Mutations in a nanobody designed against the bacterial DNA mimic protein DMP19

Target, the DMP19 C-terminal domain-containing protein: MNISNAAVDAVFAKYADKDVDIQSLNDFDRSVILSISAQGIIDSGGFITFFEGDIQEGVDYQWFVDAYRNIGMEQLATNFAEILSLFPEGTPQVDLDERQNHLLRFFDDESPEYINILGALENAFFDNNESVYAAAEAYIVAKS

Starting nanobody, numbered sequentially along the chain: EVQLVESGGGLVQAGGSLRLSCVASGINANVNHMAWYRQPPGNERDWVATISLFGTSYADSVKGRFTVSRDNAKNTLYLQMNSLEPEDTATYYCWDFLRDIWGQGTLVTVSS

The two are predicted to dock like this:
Amino acid sequence: MNISNAAVDAVFAKYADKDVDIQSLNDFDRSVILSISAQGIIDSGGFITFFEGDIQEGVDYQWFVDAYRNIGMEQLATNFAEILSLFPEGTPQVDLDERQNHLLRFFDDESPEYINILGALENAFFDNNESVYAAAEAYIVAKS
Amino acid sequence: EVQLVESGGGLVQAGGSLRLSCVASGINANVNHMAWYRQPPGNERDWVATISLFGTSYADSVKGRFTVSRDNAKNTLYLQMNSLEPEDTATYYCWDFLRDIWGQGTLVTVSS
Repeated sequence: MNISNAAVDAVFAKYADKDVDIQSLNDFDRSVILSISAQGIIDSGGFITFFEGDIQEGVDYQWFVDAYRNIGMEQLATNFAEILSLFPEGTPQVDLDERQNHLLRFFDDESPEYINILGALENAFFDNNESVYAAAEAYIVAKS
Repeated sequence: EVQLVESGGGLVQAGGSLRLSCVASGINANVNHMAWYRQPPGNERDWVATISLFGTSYADSVKGRFTVSRDNAKNTLYLQMNSLEPEDTATYYCWDFLRDIWGQGTLVTVSS
């Protein structure tokens, strides 16, 4: 079922035909873009898929926490922050190869408790995907 | 509304290559946040690759063989598939994960 997300669509349409430097976005557009983009990836493959993905240089993983919080999804922002805290230094490694190699060792069969904790935290994202889209719409409408 | 149409599927021998396309059309159509999925015969739909404004990611089974890319001017998403094997046989779908819109799929058959 397709839900009309006209306000969210309009934010993304600003960037339809160009490369985007996430660091250069204003806080409002960045919050909408990061929350919705992350939600889509998480819905498709969980946080493991999200962390295995390449990420634009200079993007801070904390900005995803901030994005969920800014659109009003406080529990998801809290869960995101807790998931980040599962990494040894409180944040995923910036280098893609190092991050992917760490995920194989950190989240494999040798340490199943971390996968179970991650799974419990990420279920809220699966259960609330429609609410994330609705929250982003409301956030945009409230600002206009 | 946005519509997605995949193309480029077909029959190919193991070791071969194909490039799939997914064209987005309609008001505000774009390919900024897209994924490729595939459904092997008789099986569930499996994630293949994702492309967003901040990066790309790939399923382990296709890393190093498949490449997702896009041409924003044409609103077209691509999946370049190299070193194909019979287990890659599937119907391939593109998915706009912002709008939750799926294409109708394009069949890829890899013969041994």

All structures and effects on binding came from computation, and none was measured experimentally.

1. Computed against the starting design, D100Y in CDR3 was flat for binding. The nanobody had no reliable placement on the target with either Asp100 or Tyr100, so there were no contacts to compare. The starting design remained the current lead.

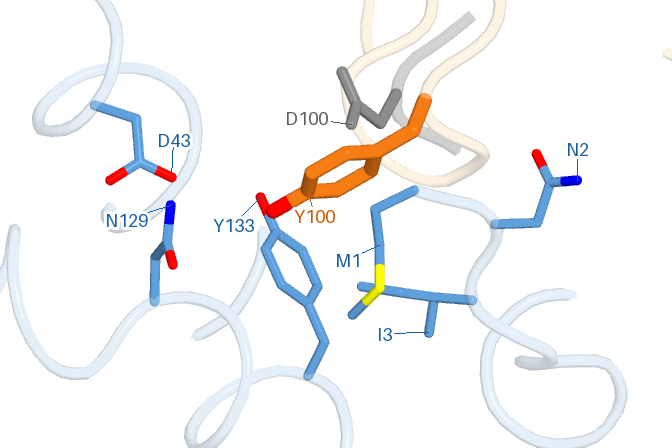
D100Y near target Asp43, Asn129 and Tyr133, with the old side chain in gray, the new one in orange and target residues in blue. Throughout, dashed lines are the polar contacts of just the one model drawn; some don't hold up in repeat predictions, and the text doesn't count them.

2. The R99Y mutant looked like a better binder than the current lead in the prediction. The nanobody now took up a defined position, with Tyr99 in CDR3 resting against Asp9 on a target helix. That contact alone hardly explained the gain, since arginine might also have suited an acidic neighbor. R99Y was kept.

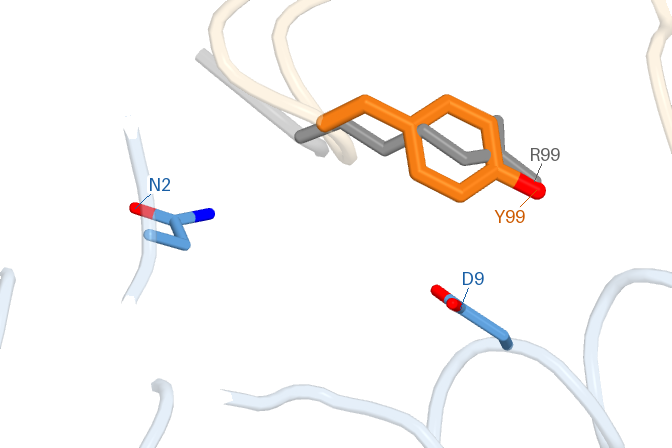
R99Y with target Asn2 and Asp9.

3. T50I with F97R appeared to impair predicted binding severely, leaving no credible complex. Thr50 in CDR2 had touched target Ile41, while Phe97 in CDR3 had lain against target Ser37 and Gly40, its backbone hydrogen-bonded to Tyr133. Burying a charged arginine there may have been costly, but the mutations were not tested separately. Both were dropped.

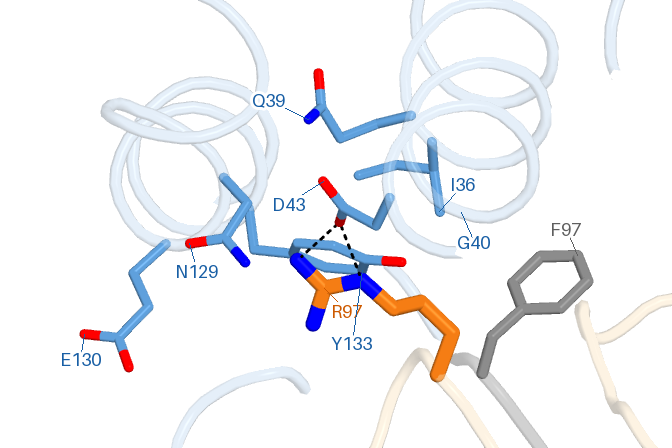
F97R with target Ile36, Gly40, Asp43 and Tyr133.

4. T50S with L98S rendered the nanobody, by prediction, far less potent at binding than the current lead, and its placement became uncertain. Thr50 had contacted target Ile41, and Leu98 had covered target Phe12. Small, polar serines probably offered too little to these hydrophobic partners, though either mutation could have been responsible. Neither was kept.

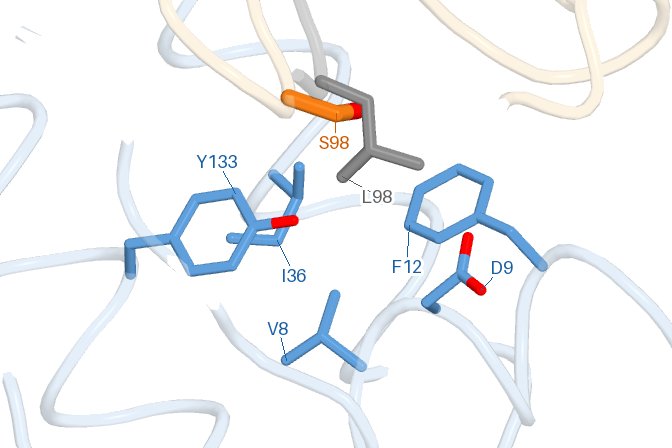
L98S with target Phe12, Ile36 and Tyr133.

5. Given N28G and F54Y, modelled binding dropped steeply, with no dependable complex. Asn28 in CDR1 had touched target Ala13. Phe54 in CDR2 had filled a largely hydrophobic pocket formed by target Leu34, Ser37, Ala38, Ile41, Phe50 and Phe64. A tyrosine hydroxyl might have lacked a partner there, or glycine might have loosened CDR1. The pair was discarded.

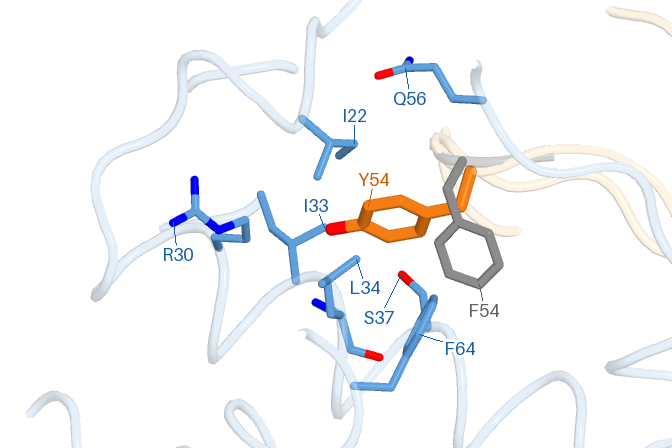
F54Y, laid onto the earlier design's pose, with target Leu34, Ser37 and Phe64.

6. The mutant carrying N30Q underperformed the current lead in predicted binding. Asn30 in CDR1 had touched target Ala16, and the longer glutamine also reached Phe12. Framework Asn72 picked up target Ala16, but the nanobody's Phe54 lost target Leu34. The extra length may have disturbed the fit of that pocket, and Asn30 stayed.

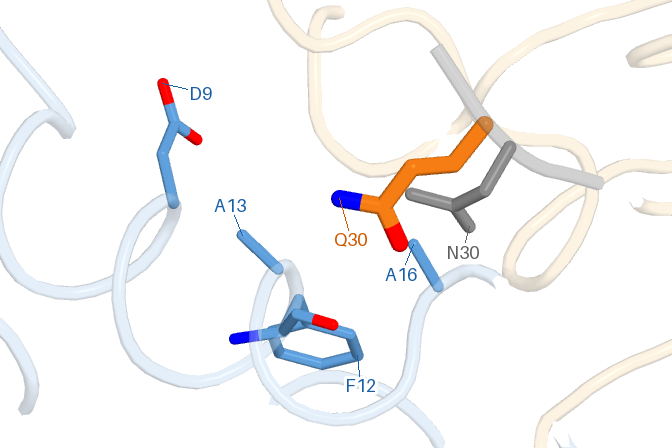
N30Q with target Phe12, Ala13 and Ala16.

7. Computed against the current lead, S52V was strongly positive for binding. Ser52 in CDR2 had only grazed target Ser37 and Ile41, whereas valine sat firmly against both. Its branched, nonpolar side chain probably filled a gap along this helix. The nanobody's Phe54 also gained target Ile55, although Phe97 lost its backbone hydrogen bond to target Tyr133. This mutant became the current lead.

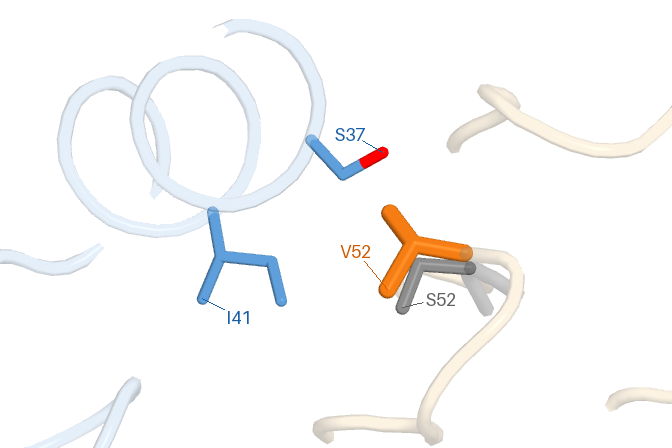
S52V with target Ser37 and Ile41.

8. The S57F and F97G double mutant looked like a better binder than the current lead in the model. Ser57 in CDR2 had scarcely reached the target, but phenylalanine spread across target Ile41, Thr49, Phe50, Gly53 and Ile55. Gly97 gave up the contacts with target Ser37 and Gly40 while restoring the backbone hydrogen bond to Tyr133. In CDR1, Asn32 bonded to the backbone of target Phe12, and His33 shifted from Phe12 to Ile36. Covering a nonpolar patch and relieving crowding could each have helped. Both mutations were carried forward.

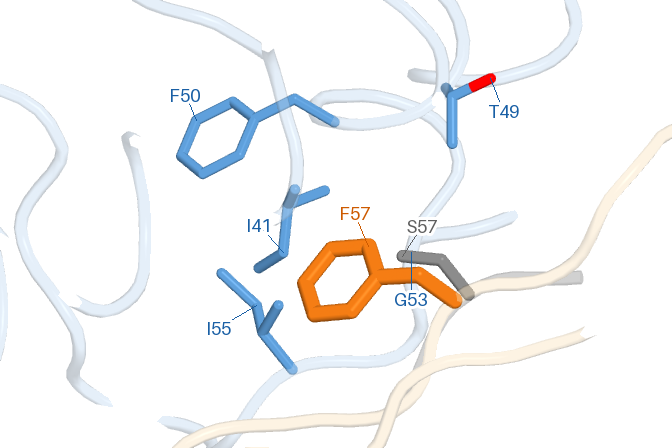
S57F with target Ile41, Thr49, Phe50, Gly53 and Ile55.

9. H33I appeared to have no effect on predicted binding. His33 had lain against target Ile36 and Ser37, and isoleucine exchanged Ile36 for Phe12. The nanobody's Asn28 and Asn30 gained hydrogen bonds to target Asp17 and the Ala16 backbone, respectively. Meanwhile Asn32 lost its bond to target Phe12, and Trp47 and Leu53 lost target Ser44 and Ile33. These trades seemed to cancel, and His33 was retained.

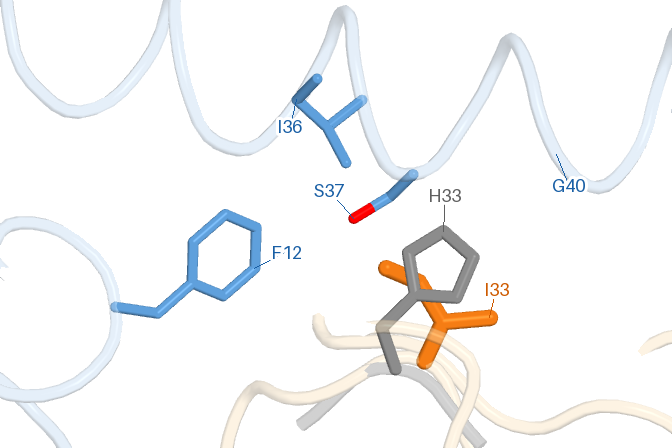
H33I with target Phe12, Ile36 and Ser37.

10. F57W with L98E was expected to make the nanobody much less potent at binding than the current lead. Trp57 kept phenylalanine's partners and added hydrogen bonds to the backbone of target Thr49 and Phe50. Glu98 hydrogen-bonded to target Tyr133, but abandoned leucine's contact with Phe12 and put a negative charge near Asp9. Repulsion and lost hydrophobic packing were plausible causes, though tryptophan's share was unknown. Both were set aside.

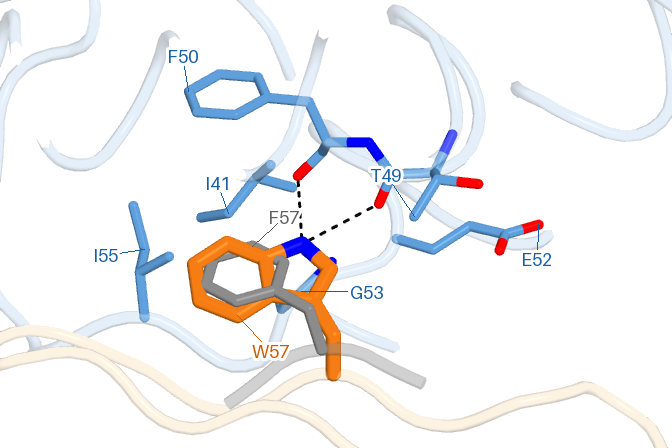
F57W with target Ile41, Thr49, Phe50 and Ile55.

11. Given T50W and L53M, predicted binding rose. Thr50 had by now only brushed target Ile41, whereas tryptophan lay over Gly40 and Ile41, hydrogen-bonding to Ser44 and the Gly40 backbone. Glycine's lack of a side chain likely left room for the broad ring. Flexible Met53 kept leucine's contacts with target Val20 and Ile33 and extended to Phe12 and Tyr15. The nanobody's His33 also gained a hydrogen bond to target Ser37, and Asn72 reached target Lys18. The two mutations, whose effects were not separated, joined the current lead.

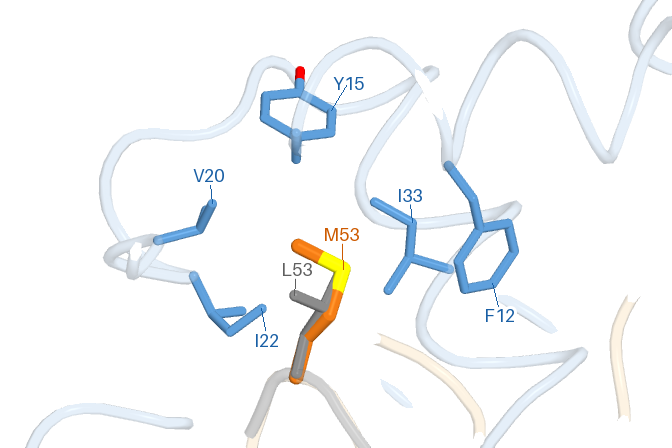
L53M with target Phe12, Tyr15, Val20 and Ile33.

12. The mutant carrying F57Q fell far short of the current lead in computed binding. Glutamine hydrogen-bonded to target Glu52 but let go of Ile41, Phe50 and Ile55. In CDR1, Asn32 and His33 lost their hydrogen bonds to the target's Tyr15 backbone and Ser37. The new polar contact evidently could not replace the ring's hydrophobic coverage, and Phe57 stayed.

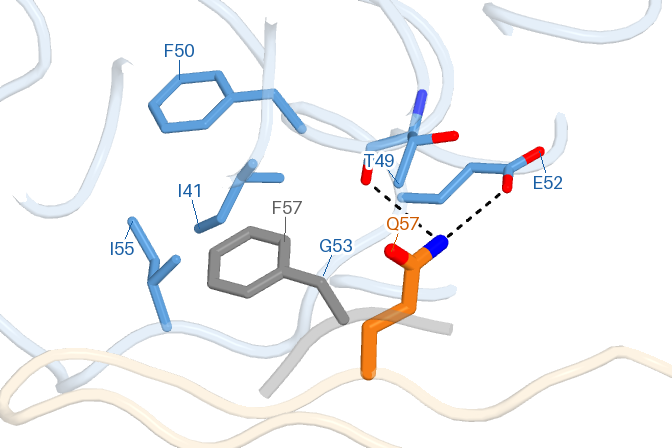
F57Q with target Ile41, Phe50, Glu52 and Ile55.

13. Computed against the current lead, F57P was strongly negative for binding. Of phenylalanine's target partners, proline retained only Ile41, and neighboring Thr56 lost its backbone hydrogen bond with target Asp54. New bonds from His33, Leu98 and Tyr99 to the target did not compensate. Proline was probably too short to cover the patch and may have distorted CDR2. It was not adopted.

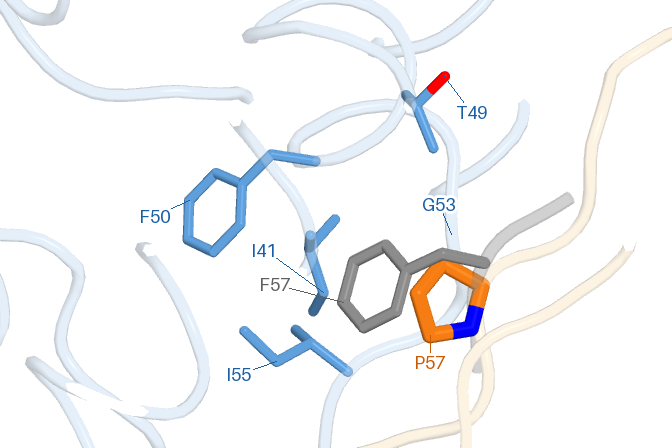
F57P with target Ile41, Thr49, Phe50 and Ile55.

14. The G97L mutant looked like a worse binder than the current lead in the prediction. Gly97 had only skimmed target Tyr133. Leucine gained a contact with target Ile36, while framework Asn72 lost target Lys18. The contacts did not clearly explain the decline, though added bulk may have nudged the nanobody out of position. Gly97 was kept.

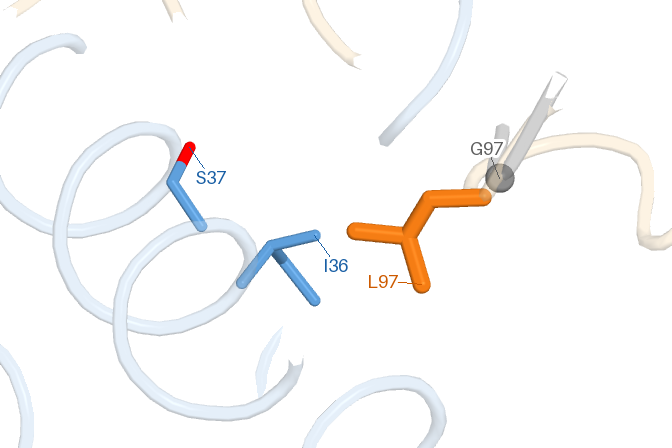
G97L with target Ile36 and Ser37.

15. F54W appeared to leave modelled binding unchanged. Tryptophan preserved phenylalanine's contacts with target Ile22, Leu34, Ser37, Ile41, Phe50 and Phe64, along with the backbone hydrogen bond to Gln56. It added target Ile55, but the nanobody's His33 lost its bond to target Ser37. The pocket seemed to accept a larger ring without rewarding it, so Phe54 remained.

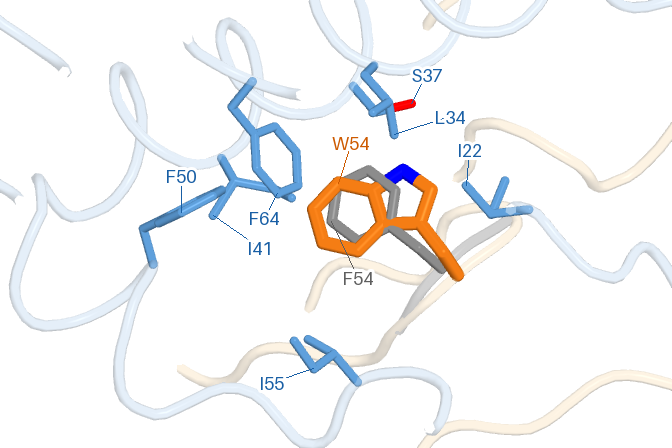
F54W with target Ile22, Leu34, Phe50, Ile55 and Phe64.

The best design was mutant 11, which combined T50W, S52V, L53M, S57F, F97G and R99Y. It formed a confidently modelled complex and was predicted to bind far better than the starting nanobody.

Final sequence: EVQLVESGGGLVQAGGSLRLSCVASGINANVNHMAWYRQPPGNERDWVAWIVMFGTFYADSVKGRFTVSRDNAKNTLYLQMNSLEPEDTATYYCWDGLYDIWGQGTLVTVSS

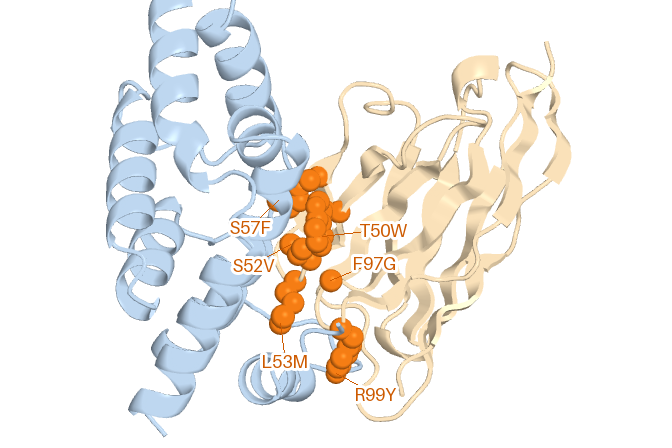
The final complex, with the target in pale blue, the nanobody in pale orange and side chains that differed from the start as orange spheres.

The predictions favored an interface carried mainly by hydrophobic CDR2 side chains around the target helix bearing Ser37, Gly40 and Ile41. This meant valine at nanobody position 52, phenylalanine or tryptophan in the pocket at 54, and phenylalanine at 57 over target Ile41, Phe50 and Ile55. Trp50 and Met53 were favored as a pair, combining broader packing with hydrogen bonds from the tryptophan. In CDR3, the preferred arrangement was glycine at 97, leucine at 98 against target Phe12, and tyrosine at 99 beside target Asp9. In CDR1, position 33 accepted histidine or isoleucine.

The predictions disfavored glutamine or proline at 57, leucine at 97 and glutamine at 30. Arginine at 97, serine or glutamate at 98 and tyrosine at 54 were also suspect, although each was tested only alongside another mutation. Throughout, new hydrogen bonds did not make up for uncovering the target's hydrophobic patches.